# Design review of a minibinder against a bacterial DUF4145 domain-containing protein

The binder covers an exposed strand edge on a bacterial DUF4145 domain-containing protein, along with the largely hydrophobic surface on either side of it.

Target sequence: MSDESLPGAVFLDLLPNQPKNDETRKAFQAILRHRFEAQIVQSAERVWDLPPIILQKPQNEYLQLLLEARELCLDGYFYSCVAMCGIIGERIVKDAFRAILLIRNGGIAKPPPDLALDQLEHVEVGGIVHFLREAAVLCVEAAKAADSLGKLRNRYAHARGKKPKKDALDAIKHLHTIVSDTVSVFRDFEIKSGVLVRKPTSPRMPDDA

Starting binder, 78 residues: SYYEYLERRLKEIAKKFNAEFYINDDGSIELIFNGETYTFYFDKGLIVMDADDFIMVYEPHQIEDMLEFLRAVLRFRR

Predicted structure:
Amino acid sequence: MSDESLPGAVFLDLLPNQPKNDETRKAFQAILRHRFEAQIVQSAERVWDLPPIILQKPQNEYLQLLLEARELCLDGYFYSCVAMCGIIGERIVKDAFRAILLIRNGGIAKPPPDLALDQLEHVEVGGIVHFLREAAVLCVEAAKAADSLGKLRNRYAHARGKKPKKDALDAIKHLHTIVSDTVSVFRDFEIKSGVLVRKPTSPRMPDDA
Amino acid sequence: SYYEYLERRLKEIAKKFNAEFYINDDGSIELIFNGETYTFYFDKGLIVMDADDFIMVYEPHQIEDMLEFLRAVLRFRR
């Protein structure tokens, strides 16, 4: 017999219908603890690749969603991570669109009523991304990230993922780029070696704003 | 501990920038600079910097990156 334990195995207690009492509950807790401990090494190795989260206020619950996507990646749920990143990215893009949308009636420009804005949930997000890029609401890098994230989400929604770990990390990085250009107080800045510096290549209004 | 390290480093930064430094009853740490308050605490094992206009979340092993960002923000807002 190999001296290896059964790596990657889900331990199955093949004693079905064990009674649910304090003794059996504690035994199952020990099994769960061992399973989670085995995952810690992998999660620790992945955590170095994840960017921090920086959000302007109010953050519209994006923090909770971003932390969930992060946890999915750390725990090795890469399909779910890609899908969650895609959902968050779409929400941020549509919220950015809602924030700039005005309707002119009789010379007065007003935001659309909420019922009309609710119809935007049915609109394909790729067109919104391209509109926001052309309107200079999204910089070119953020628009490209949103397009890439949308493609990843679509592929993973159809179970067509190819490199799930890499794709999940890419999805998180795309999402970080979107967040940094939409809902970050430092959208015109980046951190290099711990120093806040202006972005060299993605001005909101290139040339002469 | 990460908390004791964070406290020490934040006190050093507060002194360098001539910022006010306080430790609240719940253990959170406040740094006040040019009228803006930056509150630091641990939440579910993550370090949170909660400022007036933004929130930041870092893993404890990224604490030096967070401190460099804080210094950069303070320089920018000086």

Target residues are always labelled as such, and all others belong to the binder. In the starting design, I55 and V57 in strand 5 pair with the backbone of target L55 and I53. Just before this strand, D50 forms a salt bridge with target K57. In the loop after it, E59 and H61 meet target V47, W48 and R70. Helix 2 lays F69, V73 and F76 over a patch that includes target F186, F189, I191 and L196.

All structures and outcomes here are computed, and none has been confirmed by experiment. Each mutant is made from and compared with the reference, the best design up to that point.

1. A51->F/F54->L is predicted to impair binding. F54, in strand 5, rests on target V185 and F186, whereas leucine lies against target Q56. The backbone hydrogen bond from loop residue 51 to target K57 disappears, although D52 picks one up, and helix 2 loses some packing. A rearranged loop or the missing ring could be responsible.

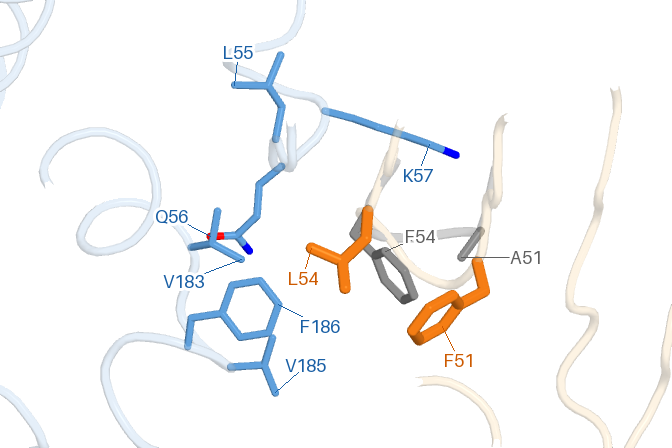
F54->L and A51->F, with old side chains in gray, new ones in orange and target residues, including Q56, K57, V185 and F186, in blue. Throughout, dashed lines are the polar contacts of just the one model drawn; only those that persist from model to model count as bonds in the text.

2. D52->E/H61->E is also expected to impair binding. Position 52 only grazes target K57 with either acid. H61 lies against target V47 and W48, while glutamate hardly reaches the tryptophan. A ring probably suits this nonpolar spot better than a carboxylate, though the mutation is not tested alone.

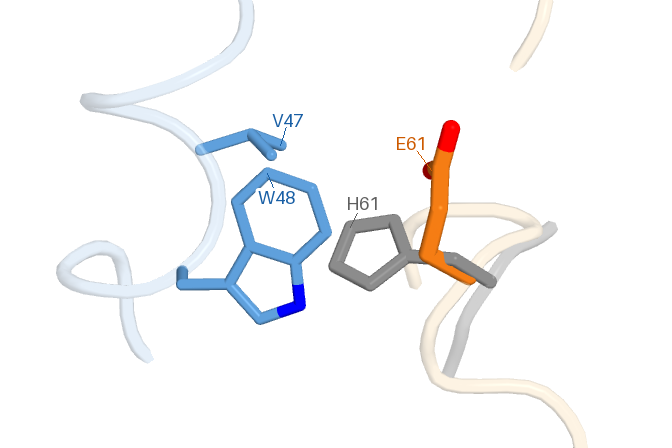
H61->E beside target V47 and W48.

3. For E59->K/A72->S, the prediction is severely impaired binding. In the reference, E59 touches target V47 and forms a salt bridge with target R70, while A72 in helix 2 skims target G194, V195 and L196. The mutant cannot be placed reliably on the target, so its contacts are unknown. Repulsion between lysine and target R70 is a plausible cause, but the serine may contribute.

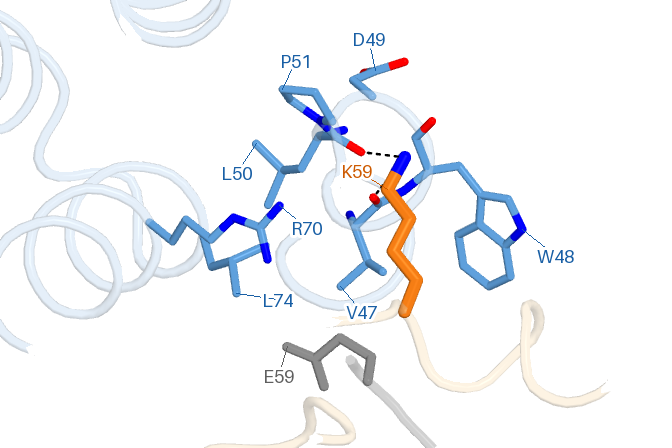
E59->K among target residues including V47, W48, R70 and L74.

4. F54->V/Y58->L, both in strand 5, is predicted to impair binding. Leucine preserves the contact of Y58 with target P52, but the short valine no longer reaches target V185 and F186. F69 and F76 also lose some packing. As in mutant 1, a smaller aliphatic residue appears to be a poor substitute for F54.

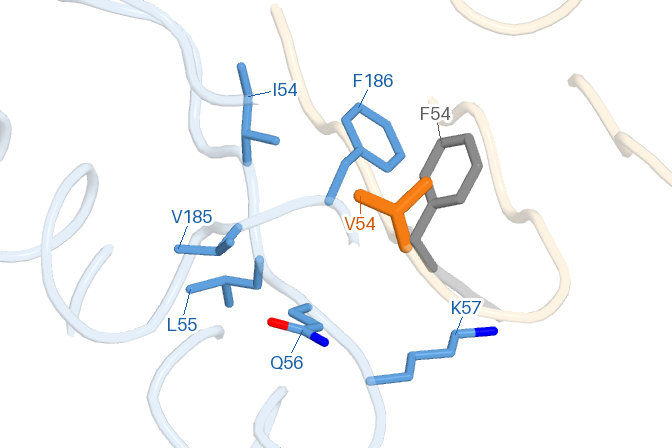
F54->V with target I54, L55, K57, V185 and F186.

5. With M56->I/E68->K, modelled binding is impaired. Residue 56 in strand 5 contacts target I54 either way, and residue 68 in helix 2 stays at the fringe of target G194. F69 parts from target I54, but the contacts offer no clear explanation.

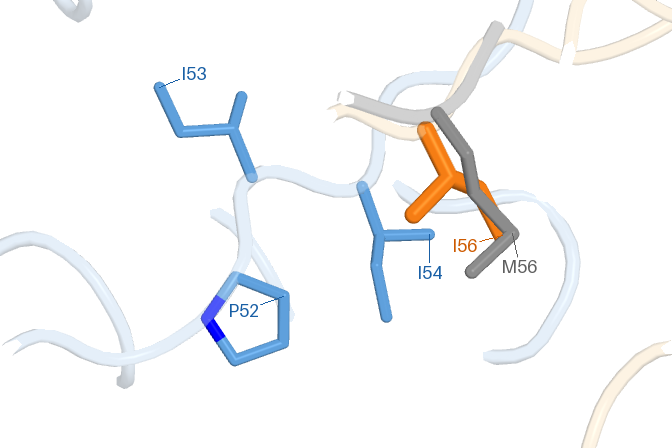
M56->I next to target P52, I53 and I54.

6. K16->E/Y22->H/E64->D is predicted to improve binding and becomes the reference. These positions, in helix 1, strand 1 and helix 2 respectively, have no lasting contact with the target before or after, so any effect is presumably indirect. M56 gains packing against target F186. F69 leaves target I54 here too, which suggests that this loss alone does not explain the earlier setbacks.

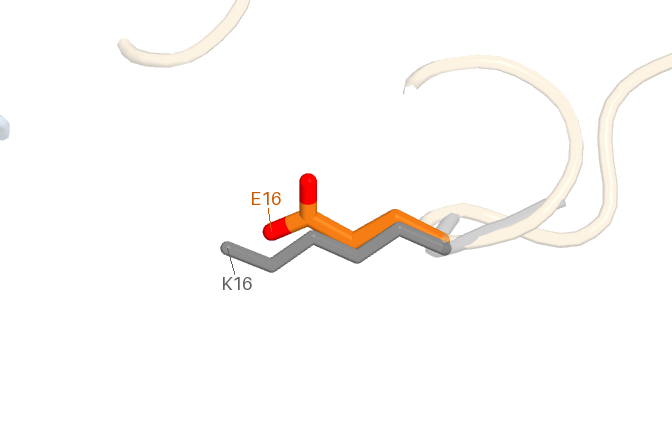
K16->E, with no target residue near enough to be shown.

7. N18->G/M66->S improves predicted binding, and both mutations are carried forward. Neither loop position 18 nor position 66 in helix 2 engages the target in either form. Elsewhere, A72 settles onto target V195 and M56 exchanges target F186 for target P52, while F54 leaves target V185 and Y58 leaves target P52. The binder may be sitting a little differently, but these mixed changes do not account for the gain.

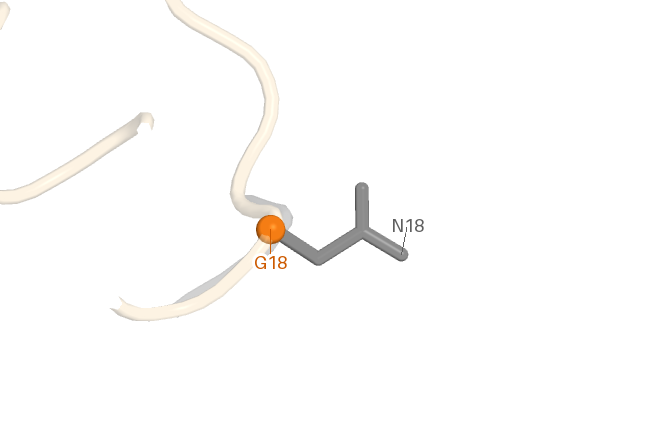
N18->G, with no target residue close enough to draw.

8. A51->I/V73->A is expected to impair binding sharply. Isoleucine at 51 loses the backbone hydrogen bond to target K57, perhaps because a branched side chain restricts the shape of the loop. In helix 2, V73 sits against target L196 in the current reference, and alanine scarcely reaches it. Either loss could matter, and new packing by F54, Y58 and F69 does not compensate.

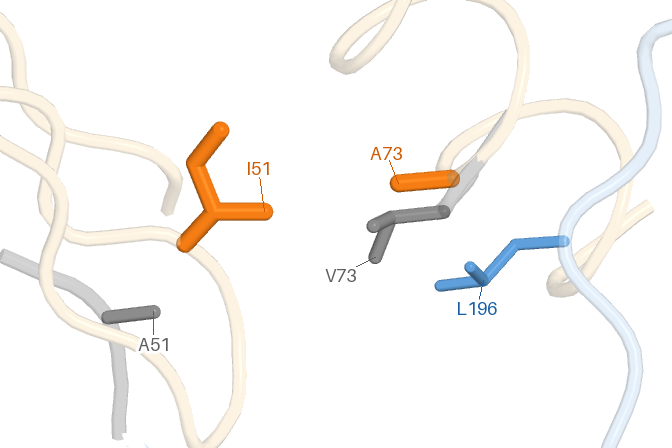
A51->I and V73->A, shown with target L196.

9. Y2->F/D53->W is predicted to improve binding, making this mutant the reference. Position 2 in helix 1 stays out of the interface. Loop residue 53 keeps its backbone hydrogen bond with target K57, and the tryptophan now also covers target V185, F189 and L196. F54 regains target V185, and A72 adds contact with target I191 and a backbone hydrogen bond with target L196, although F69 leaves target I191. Burying this hydrophobic patch under a broad ring is the likely benefit, though the two mutations are not separated here.

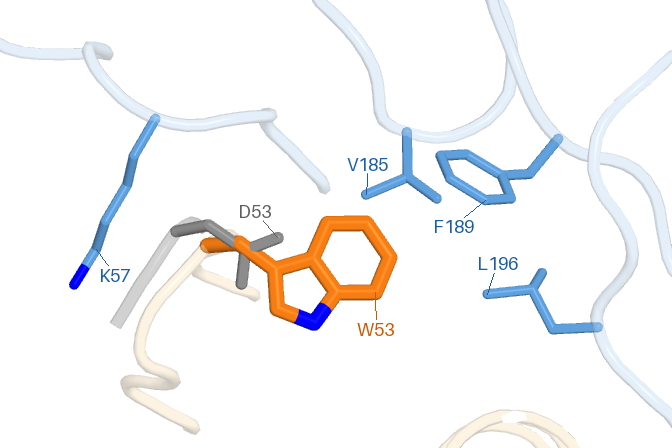
D53->W with target K57, V185, F189 and L196.

10. A51->F/E59->L/H61->L greatly impairs computed binding. This time F51 retains the backbone hydrogen bond to target K57. L59 still touches target V47 but cannot form the salt bridge with target R70, and L61 keeps target W48 while losing target V47. Together with mutant 3, this suggests that the charge pair matters and that hydrophobic contact alone is not enough in this loop.

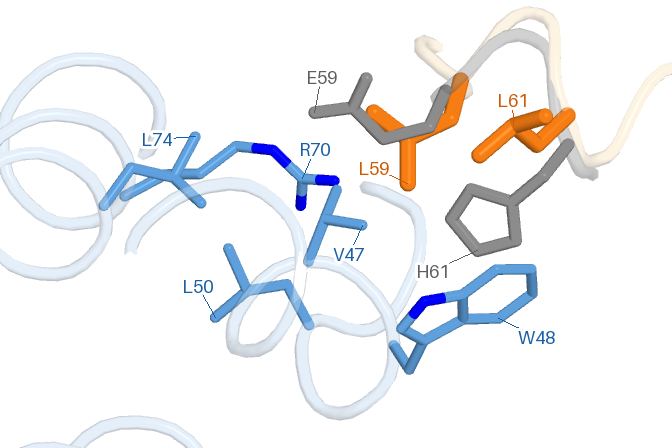
E59->L and H61->L near target V47, W48 and R70.

11. For L46->I/F54->R, a large impairment of binding is predicted. Position 46 in strand 4 is marginal, brushing target L67 and R70 as leucine and only target L67 as isoleucine. Arginine at 54 still contacts target V185, so the contacts change little at either site. One possible cost is a positive charge on a hydrophobic surface close to target K57; another is a disturbance of the binder's own packing by I46.

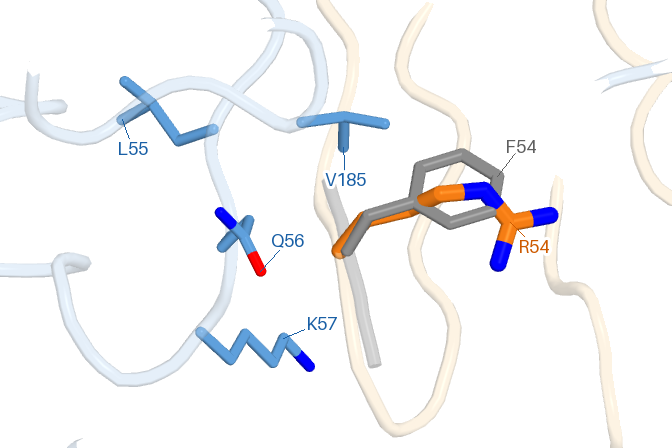
F54->R beside target L55, Q56, K57 and V185.

12. W53->D/F76->E is predicted to impair binding. Aspartate keeps the backbone bond with target K57 but uncovers target V185, F189 and L196. In helix 2, F76 also rests on target F189 and L196, whereas glutamate only skirts target F189 and R198. A72 loses its packing as well. Acids probably serve this nonpolar patch poorly compared with aromatic rings.

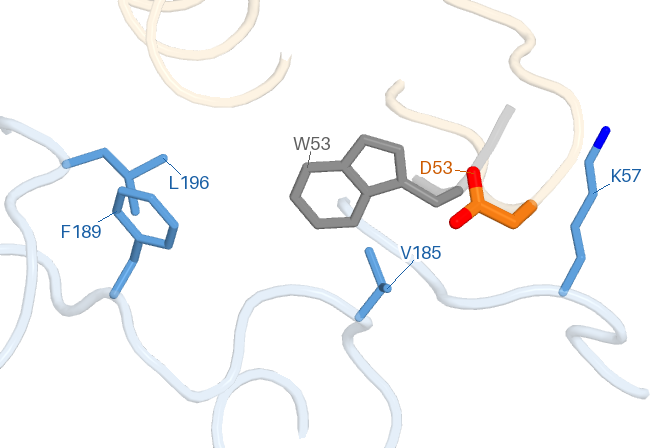
W53->D with target K57, V185, F189 and L196.

13. W53->D/M56->A likewise impairs modelled binding. The tryptophan's packing is lost again, and alanine at 56 holds target I54 but falls short of target P52. A72 gives up target V195 and its backbone bond with target L196. Both reversions fit a useful role for W53, although each comes with a second mutation at the interface.

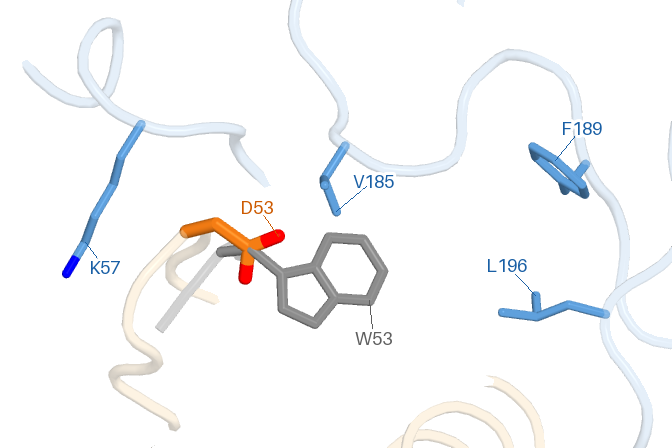
W53->D in this mutant, alongside target K57, V185, F189 and L196.

14. With I55->L/F69->Q, binding is expected to be impaired. Leucine in strand 5 preserves both the backbone pairing with target L55 and the contact with target L63. In helix 2, F69 spans target I54, V185 and F186, of which glutamine retains only the last. The loss of the ring therefore seems the likelier cause.

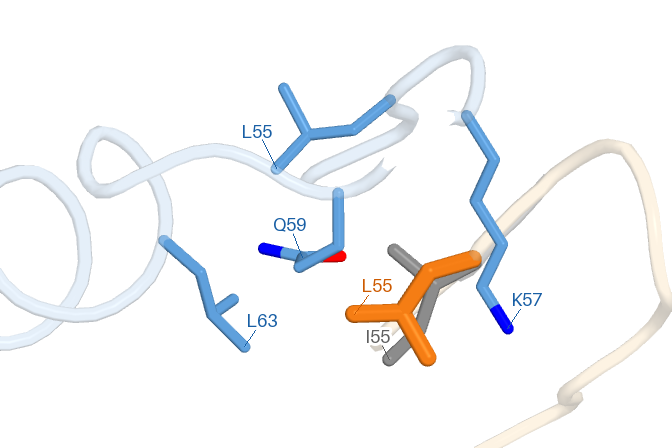
I55->L near target L55, K57, Q59 and L63.

15. F69->K/F76->V, both in helix 2, is predicted to impair binding. Lysine lies along target F186 and I191 but leaves target I54 and V185, while valine keeps target L196 and loses target F189. W53 also comes away from target F189 and L196, which hints that the aromatic residues over this patch help position one another.

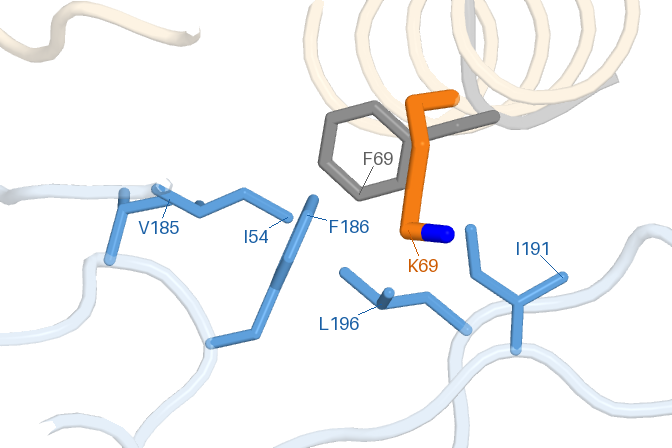
F69->K among target I54, V185, F186, I191 and L196.

The best design overall is mutant 9, which carries Y2->F/K16->E/N18->G/Y22->H/D53->W/E64->D/M66->S. It is predicted to bind far better than the starting design, and its interface is modelled with confidence.

Final binder: SFYEYLERRLKEIAKEFGAEFHINDDGSIELIFNGETYTFYFDKGLIVMDADWFIMVYEPHQIDDSLEFLRAVLRFRR

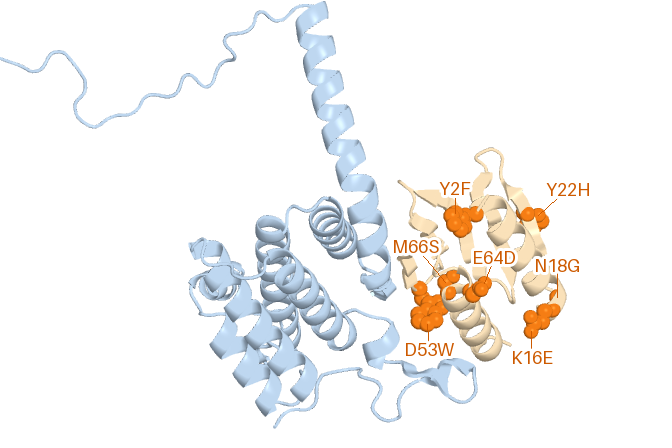
The whole final complex, with the target in pale blue, the binder in pale orange and the side chains that differ from the start as orange spheres.

The predictions favor a binder that pairs with the target's strand edge through the backbones of residues 53, 55 and 57, with I55 and V57 against target L63 and M56 reaching target P52 and I54. At one end, the best design holds target K57 with D50 and the backbone of a small residue at 51. At the other, the predictions favor an acid at 59 facing target R70 and histidine at 61 against target V47 and W48.

Over the hydrophobic patch around target V185, F186, F189 and L196, they favor aromatic side chains: W53, F54, F69 and F76. Helix 2 is further secured by hydrogen bonds from A72 and R75 to the backbone of target L196 and G194. Positions away from the interface are also worth varying, since two of the predicted gains involve only such sites.

The changes to avoid, bearing in mind that each is seen only in combination, are bulk at 51, loss of the acid at 59 or the ring at 61, truncation at 56 or 73, and smaller, polar or charged replacements for the aromatic residues over the patch.